# A nanobody against a Fusarium exonuclease-domain protein

A surface that mixes hydrocarbon with charge sets a binder two tasks. It must cover nonpolar side chains closely enough to exclude water, without stranding the charged groups beside them. The site studied here, on a 3'-5' exonuclease domain-containing protein from Fusarium, posed this problem with leucines and a phenylalanine lying among lysines and glutamates.

Target sequence, possibly one domain of the protein: MISSLTVLKDFIDSIPADATLYLDLEGKSLGRNGTLTIVTILVHPIKVTRLIDVQTLGSAAFTTPGTNGKTIKAILEDPQISKCL

Starting nanobody: QVQLVESGGGLVQAGGSLRLSCAASGSTSSIFLAGWYRQAPGKERELVAAIIISTGTAYYADSVKGRFTISRDNAKNTVYLQMNSLKPEDTAVYYCAALSETTGRLYWGQGTQVTVSS

A model of the two together, with the target as the first chain:
């Protein structure tokens, strides 16, 4: 579980340029009000799975850059990085 | 803060098409990512399509690639799922979901039933 920005930056830096990311979003309940959110990313081929605690990190989960300036938001937006659901 | 209303579900024969709509209201400028989940009876909910609101970049589960297309109309705060070549296996309740980058919360609609007859 990634609940700190230091660990998040290390994870971002660990993603290979040729990775395929398997993504899921989790909430704790159905309804119109927001729920707890975990972003699950499995990184292939290194077989690393990380759960990003978006409830704790808030917007910083998506906007915090790693060493190379990449954010989770930028990685998700990048068409050169393959994503599967 | 964000409310989502799905529409467009119904009964359709196999091979047919449906278009689902998800209208968002409230604090919609914070929505970074939207998607469609489905849940069939006795199965776990699965994310079948997702779209990045700012770029329109879309991702699909393997089970729907080539048949489903997710899109958005940012002026209308609406996300769509065009479902073509429907199969009985596509029968499920379809839920729209939206992730706010400012709150970190995932917001859900109430769902719309899609039934595909053979």
């Amino acid at each position: 579980m990634i609940s700190s920005l230091t660990v998040l930056k290390d994870f971002i830096d660990s993603i290979p340029a040729d990775a395929t990311l398997y993504l899921d979003l989790e909430g704790k309940s159905l309804g119109r009000n927001g729920t707890l959110t975990i972003v699950t990313i499995l990184v292939h081929p290194i077989k690393v799975t990380r759960l990003i605690d978006v409830q704790t990190l808030g917007s910083a989960a998506f906007t915090t850059p790693g060493t190379n300036g990449k954010t989770i938001k930028a990685i998700l937006e990048d068409p050169q990085i393959s994503k599967c659901l | 803060q964000v409310q989502l209303v799905e529409s467009g579900g119904g009964l359709v024969q196999a091979g047919g098409s449906l278009r689902l709509s998800c209208a968002a209201s409230g604090s919609t400028s914070s929505i970074f990512l939207a998607g469609w989940y489905r849940q069939a009876p006795g199965k776990e909910r699965e994310l079948v399509a997702a779209i990045i609101i700012s770029t329109g970049t879309a991702y699909y589960a393997d089970s729907v690639k080539g048949r489903f297309t997710i899109s958005r109309d940012n002026a209308k705060n609406t996300v769509y799922l065009q479902m073509n070549s429907l199969k009985p296996e596509d029968t499920a309740v379809y839920y729209c979901a939206a992730l706010s980058e400012t709150t970190g919360r995932l917001y859900w609609g109430q769902g719309t039933q899609v039934t595909v007859s053979s």

All structures, and all gains or losses of binding, came from computation rather than measurement. Residues are numbered sequentially along each chain, not by an antibody scheme. Every mutation was made in the nanobody, whose binding loops are CDR1, CDR2 and CDR3.

## CDR1 and CDR3 against the target's helices

The first variant changed phenylalanine 32 to asparagine, leucine 33 to lysine and tyrosine 107 to serine. Phe32 had rested on the target's Phe62, Lys73 and Leu76, while Leu33 and Tyr107 grazed its Leu25 and Arg32, respectively. Relative to the starting design, the predicted interaction was far weaker. No reliable pose emerged, plausibly because polar groups now faced nonpolar surface.

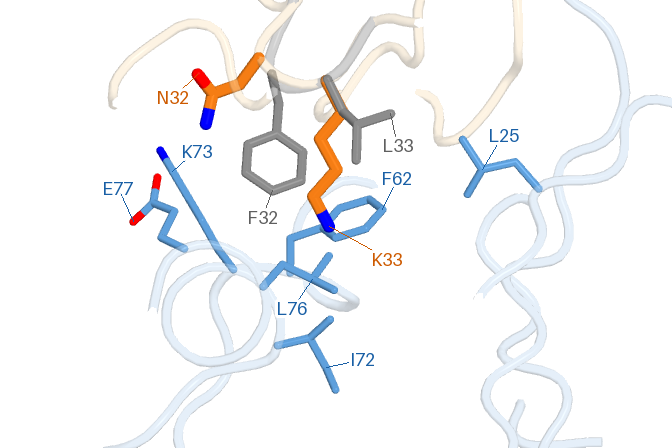
Phenylalanine 32 to asparagine and leucine 33 to lysine, overlaid on the earlier pose near target Leu25, Phe62 and Leu76, with old side chains gray, new ones orange and target residues blue. Throughout, dashed lines are the polar contacts of just the one model drawn; the text goes by what most predictions agree on, which may be fewer bonds.

Next came serine 54 to isoleucine, glutamate 101 to proline and glycine 104 to serine. Glu101 had formed a salt bridge with target Lys73; Ser54 and Gly104 had brushed target Glu77 and Val54, respectively. The variant's modelled binding fell far below that of the starting design, and its position was uncertain. Proline removed a charge partner and may have distorted CDR3.

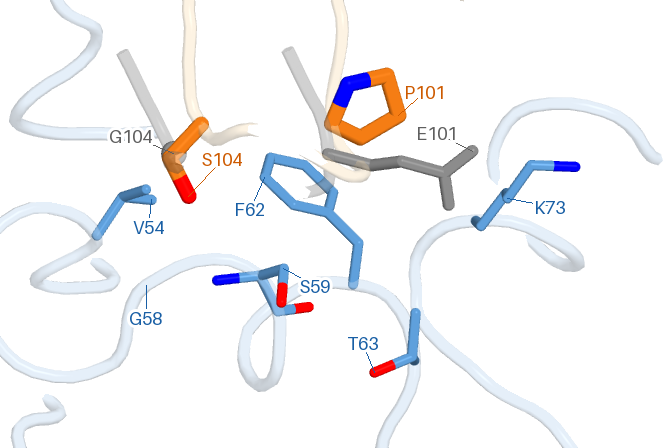
Glycine 104 to serine and glutamate 101 to proline, with target Val54, Phe62 and Lys73.

Leucine 99 to phenylalanine was paired with leucine 106 to arginine. These CDR3 leucines had lain against target Phe62 and Leu25, respectively. The pair was predicted to weaken binding greatly, leaving no dependable pose. Added bulk at either nonpolar contact could have been responsible.

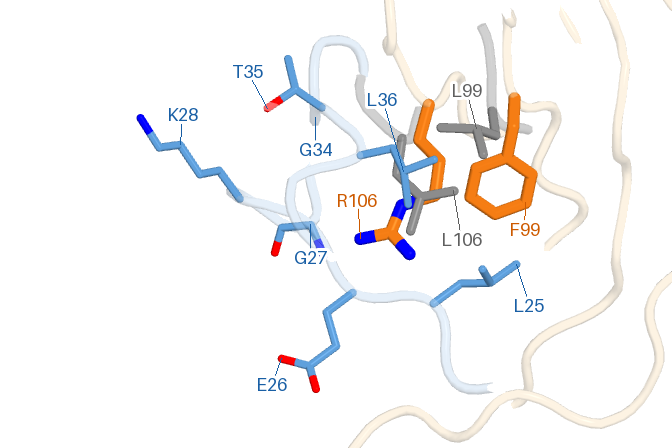
Leucine 106 to arginine and leucine 99 to phenylalanine, with target Leu25, Glu26 and Gly34.

## The flanks of the interface

Another variant carried tyrosine 59 to glycine, arginine 105 to tyrosine and tyrosine 107 to histidine. Tyr59 had covered target Lys83 and Leu85, Arg105 had hydrogen-bonded to the backbone of target Gly34, and Tyr107 had skimmed target Arg32. This was a weaker predicted binder than the starting design. It could not be placed confidently, but glycine would have had no side chain to cover Leu85.

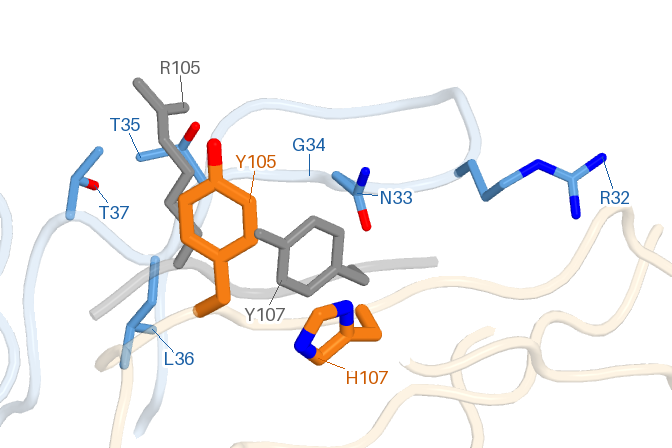
Arginine 105 to tyrosine and tyrosine 107 to histidine, with target Arg32 and Gly34.

Phenylalanine 32 to tryptophan, tyrosine 59 to isoleucine and leucine 106 to arginine altered the contacts with the target's Phe62 patch, its Lys83 and Leu85, and its Leu25, respectively. The computed result was probably a worse binder. Trp32 kept the old partners, Ile59 added target Cys84, and Arg106 reached target Glu26 and bonded to the backbone of target Leu25 and Gly34. Meanwhile, Arg105 lost its hydrogen bond and framework Tyr95 left target Leu30. The new polar bonds may not have repaid the loss of leucine packing.

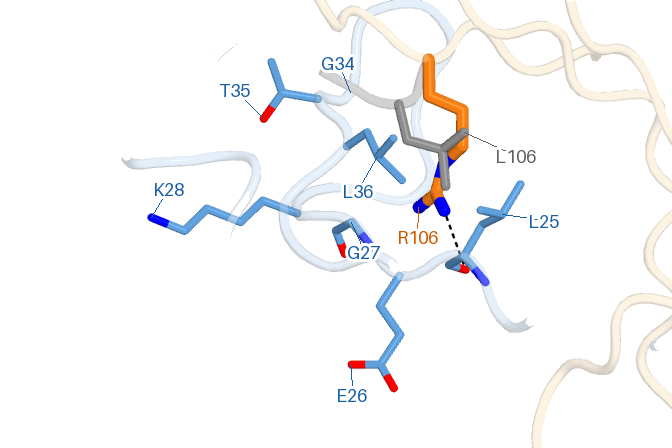
Leucine 106 to arginine, with target Leu25, Glu26 and Gly34.

Phenylalanine 32 to tryptophan was also combined with arginine 105 to methionine, replacing the ring on target Phe62 and the hydrogen bond to target Gly34. Together they seemed inconsequential for predicted binding, and the starting design was retained. Trp32 extended to target Glu77 and Tyr59 bonded to target Lys83, but Met105 scarcely met Gly34, and the Glu101 salt bridge and Leu106 packing disappeared. Gains and losses perhaps cancelled.

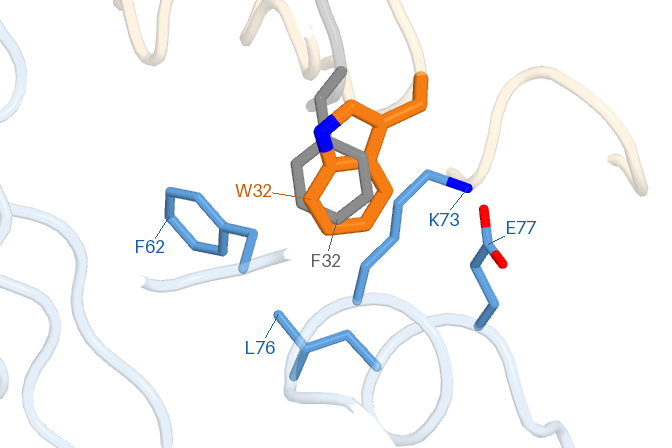
Phenylalanine 32 to tryptophan, with target Phe62, Lys73, Leu76 and Glu77.

## Around the target's Phe62

The next mutations were phenylalanine 32 to leucine, threonine 55 to isoleucine and leucine 99 to glutamine. Phe32 and Leu99 had both contacted target Phe62, while Thr55 had only approached target Glu77. Relative to the starting design, the predicted interaction was stronger, and all three were carried forward in the new best design so far.

Leu32 lay on target Phe62, Lys73 and Glu77, Ile55 packed against Glu77, and Gln99 stayed on Phe62. Framework Tyr37 gained hydrogen bonds to target Asp24 and the Glu26 backbone, although contacts with target Leu30 and Gly34 were lost. The nanobody may have settled more favorably as a whole; no single mutation could be credited.

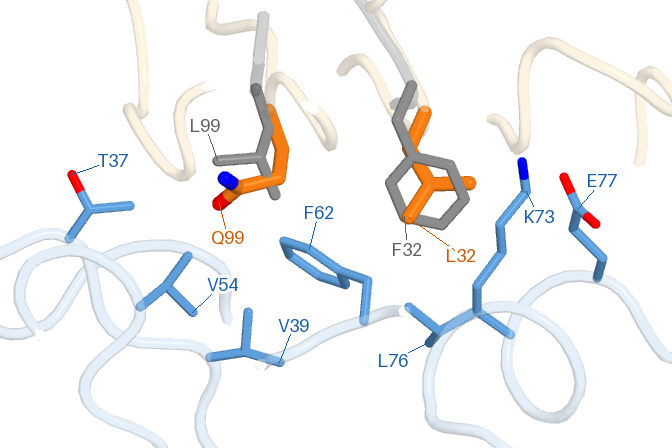
Phenylalanine 32 to leucine and leucine 99 to glutamine, with target Phe62, Lys73 and Glu77.

On this background, leucine 33 to arginine and glutamine 99 to arginine replaced residues touching target Leu25 and Phe62, respectively. Modelled binding greatly underperformed the best design so far. The nanobody adopted a different pose, with Arg33 against target Leu23, Leu25 and Leu85, and Arg99 in a salt bridge with target Asp24. The long cations were presumably ill suited to the original nonpolar surroundings.

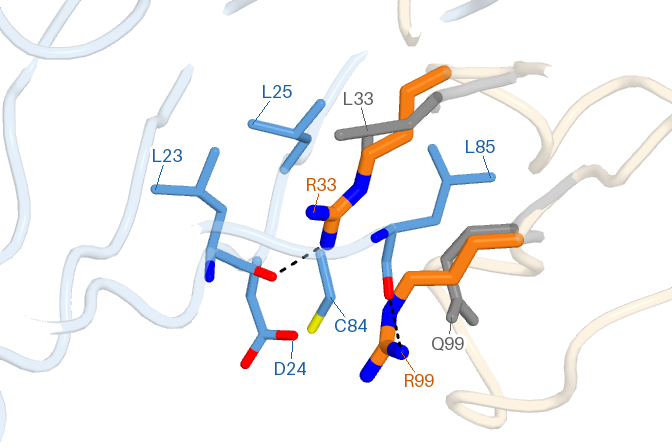
Leucine 33 to arginine and glutamine 99 to arginine, with the old binder overlaid on the new pose near target Leu23, Asp24 and Leu85.

Leucine 32 to phenylalanine was tested with arginine 105 to glutamine. Leu32 had contacted target Phe62, Lys73 and Glu77, and Arg105 now only grazed target Thr37. The computation predicted a large loss of binding. Phe32 returned to target Leu76 in place of Glu77, Gln105 met target Thr35, and Glu101 ceased to pack on Phe62. These modest shifts did not explain so large a decline.

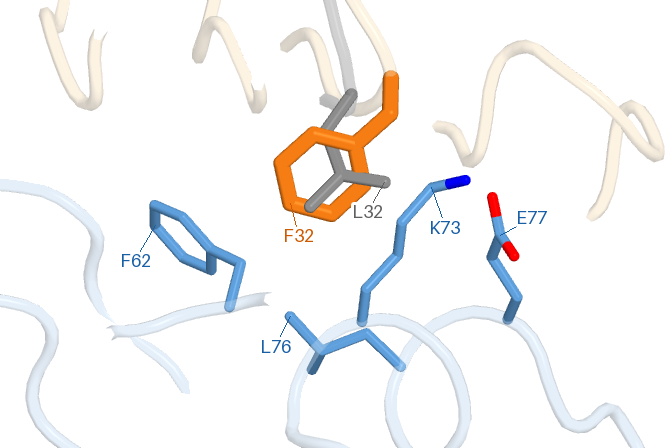
Leucine 32 to phenylalanine, with target Phe62, Lys73, Leu76 and Glu77.

## CDR2 at the target's Glu77, and the turn of CDR3

Isoleucine 52 to tyrosine accompanied glycine 104 to phenylalanine. Ile52 had packed against target Leu76 and Glu77, and Gly104 had lain close to target Thr37, Val54, Gln55 and Gly58. This was a much weaker predicted binder than the best design so far, with no convincing pose. Either ring may have exceeded the space available.

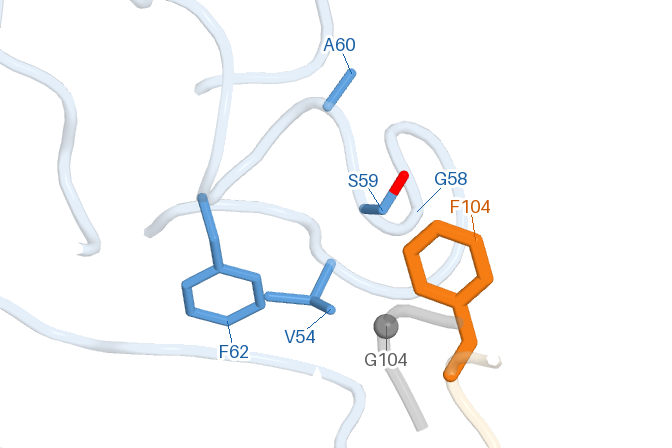
Glycine 104 to phenylalanine, with target Val54, Gly58 and Phe62.

Serine 54 to glutamine, threonine 103 to isoleucine and leucine 106 to glutamate followed. Ser54 had hydrogen-bonded to target Glu77, and Thr103 had brushed target Gly58. Leu106 had packed on target Leu25, Glu26 and Thr37, also bonding to Thr37 through its backbone. The model indicated a probably far worse binder and gave no trustworthy placement. A carboxylate beside target Leu25 and Glu26 could have suffered both dehydration and repulsion.

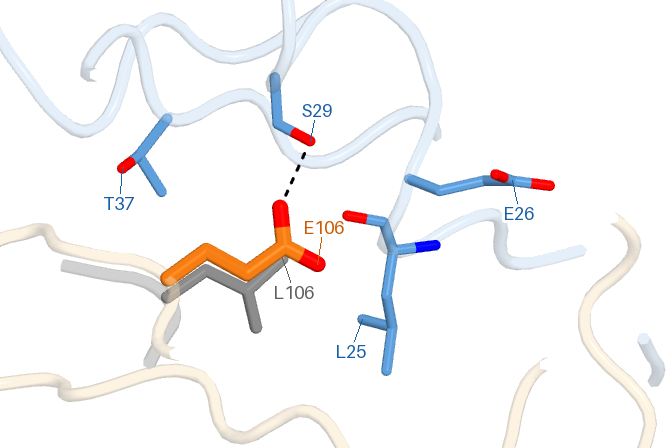
Leucine 106 to glutamate, with target Leu25, Glu26 and Thr37.

Serine 54 to tyrosine and leucine 106 to phenylalanine put rings at the same contacts with target Glu77 and Leu25. They seemed highly unfavorable to predicted binding, and the pose was unresolved. Phenylalanine preserved nonpolar character, so shape at 106, or the loss of the short hydrogen-bond donor at 54, may have mattered.

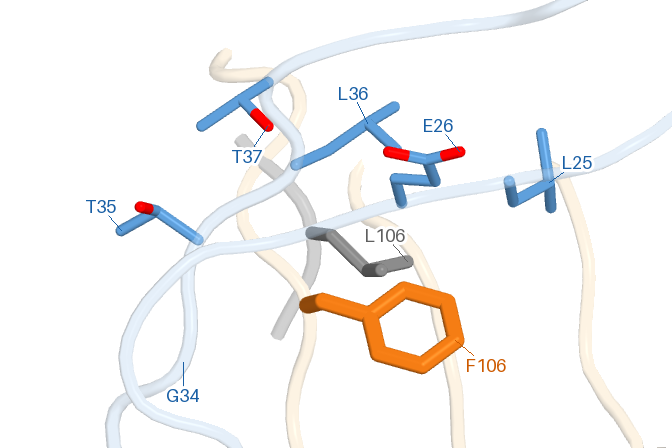
Leucine 106 to phenylalanine, with target Leu25, Glu26 and Thr37.

Serine 54 to aspartate, glycine 104 to arginine and leucine 106 to aspartate introduced charges where the old residues had met target Glu77, Val54 and Leu25, respectively. Relative to the best design so far, the computed interaction was far weaker, without a credible pose. The aspartates would have approached target Glu77 and Glu26, making repulsion a likely contributor.

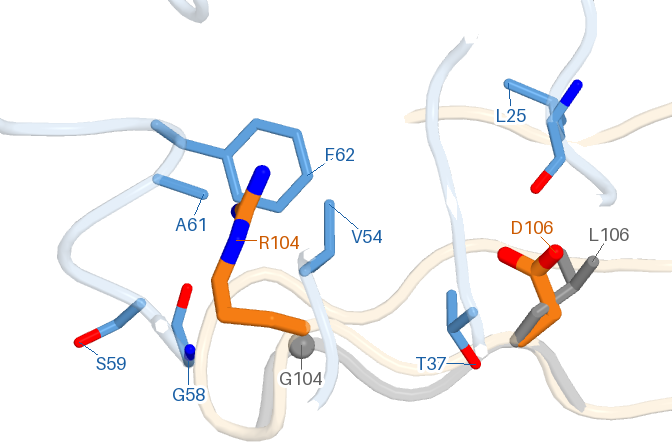
Glycine 104 to arginine and leucine 106 to aspartate, overlaid on the earlier pose near target Leu25, Thr37 and Val54.

Isoleucine 52 to threonine and threonine 103 to alanine shortened one side chain lying on target Leu76 and Glu77 and another just reaching target Gly58. Predicted binding fell well short of the best design so far, and no firm pose was found. Together with the Tyr52 variant, this hinted that position 52 needed a medium aliphatic group, though neither test isolated it.

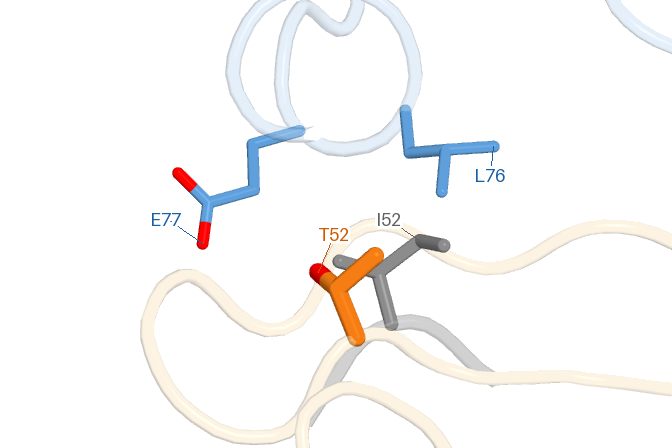
Isoleucine 52 to threonine, with target Leu76 and Glu77.

Serine 100 to threonine, threonine 102 to tyrosine and arginine 105 to asparagine changed residues in glancing contact with target Phe62, Ser59 and Thr37, respectively. The set was predicted to weaken binding sharply, and the placement became unreliable. Such light contacts offered little explanation; the shape of CDR3 may have changed.

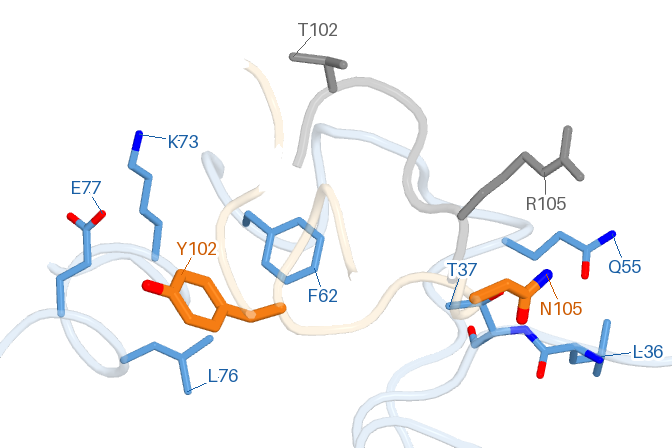
Threonine 102 to tyrosine and arginine 105 to asparagine, overlaid on the earlier pose near target Thr37, Gln55 and Phe62.

## The target's Leu25 and Leu85

Leucine 32 to serine, tyrosine 59 to asparagine and leucine 106 to methionine replaced side chains covering target Phe62, Leu85 and Leu25, respectively. The result was a far weaker predicted binder than the best design so far, lacking a well-defined pose. Serine and asparagine probably left nonpolar surface uncovered.

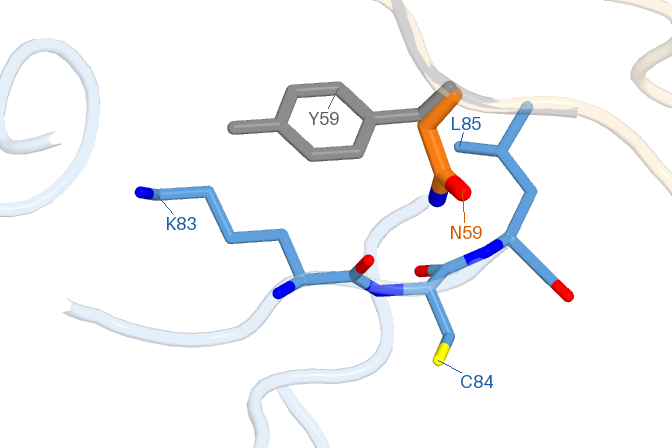
Tyrosine 59 to asparagine, overlaid on the earlier pose near target Lys83, Cys84 and Leu85.

Leucine 33 to isoleucine was paired with alanine 50 to valine. Leu33 had packed on target Leu25, and Ala50 on target Leu85. The computation pointed to a probably better binder, and both mutations were kept. Their partners were unchanged, so the contacts alone did not explain the gain. The β-branched side chains may have fitted more snugly or steadied their strands.

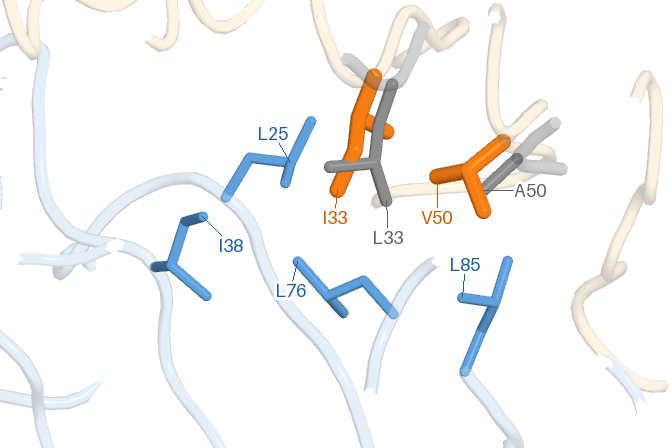
Leucine 33 to isoleucine and alanine 50 to valine, with target Leu25 and Leu85.

## The assembled interface

That variant was the best overall, differing from the start at Leu32, Ile33, Val50, Ile55 and Gln99. Its predicted binding was far better than the starting design's, although the modelled interface was only moderately confident.

Final nanobody: QVQLVESGGGLVQAGGSLRLSCAASGSTSSILIAGWYRQAPGKERELVAVIIISIGTAYYADSVKGRFTISRDNAKNTVYLQMNSLKPEDTAVYYCAAQSETTGRLYWGQGTQVTVSS

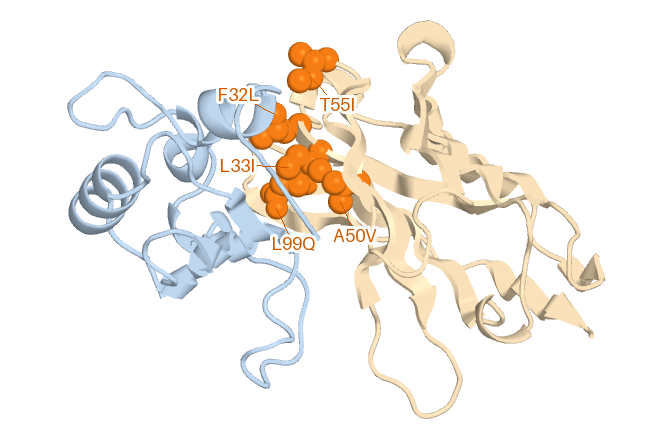
The final complex, with the target pale blue, the binder pale orange and side chains that differ from the start as orange spheres.

The predictions favored closely fitted nonpolar cover: the binder's Ile33 and Leu106 on target Leu25, its Leu47, Val50 and Tyr59 on target Leu85, and its Leu32 on target Phe62, beside the neutral Gln99. Target Glu77 was met by aliphatic side chains at 52 and 55 and a small hydrogen-bond donor at 54. Framework Tyr37 bonded to target Asp24 and the adjoining backbone. Salt bridges joined the binder's Glu101 to target Lys73 and its Arg45 to target Glu26, although Arg45 also lay near the like charge of target Lys28.

The predictions disfavored variants with small polar residues at 32, cations at 33, large side chains at 99, acids facing the target's glutamates, or any tested replacement of Ile52, Ser54, Tyr59, Gly104 or Leu106. Because mutations always came in groups, these preferences remained inferences. Overall, the models favored modest adjustments of aliphatic shape with the polar partners preserved.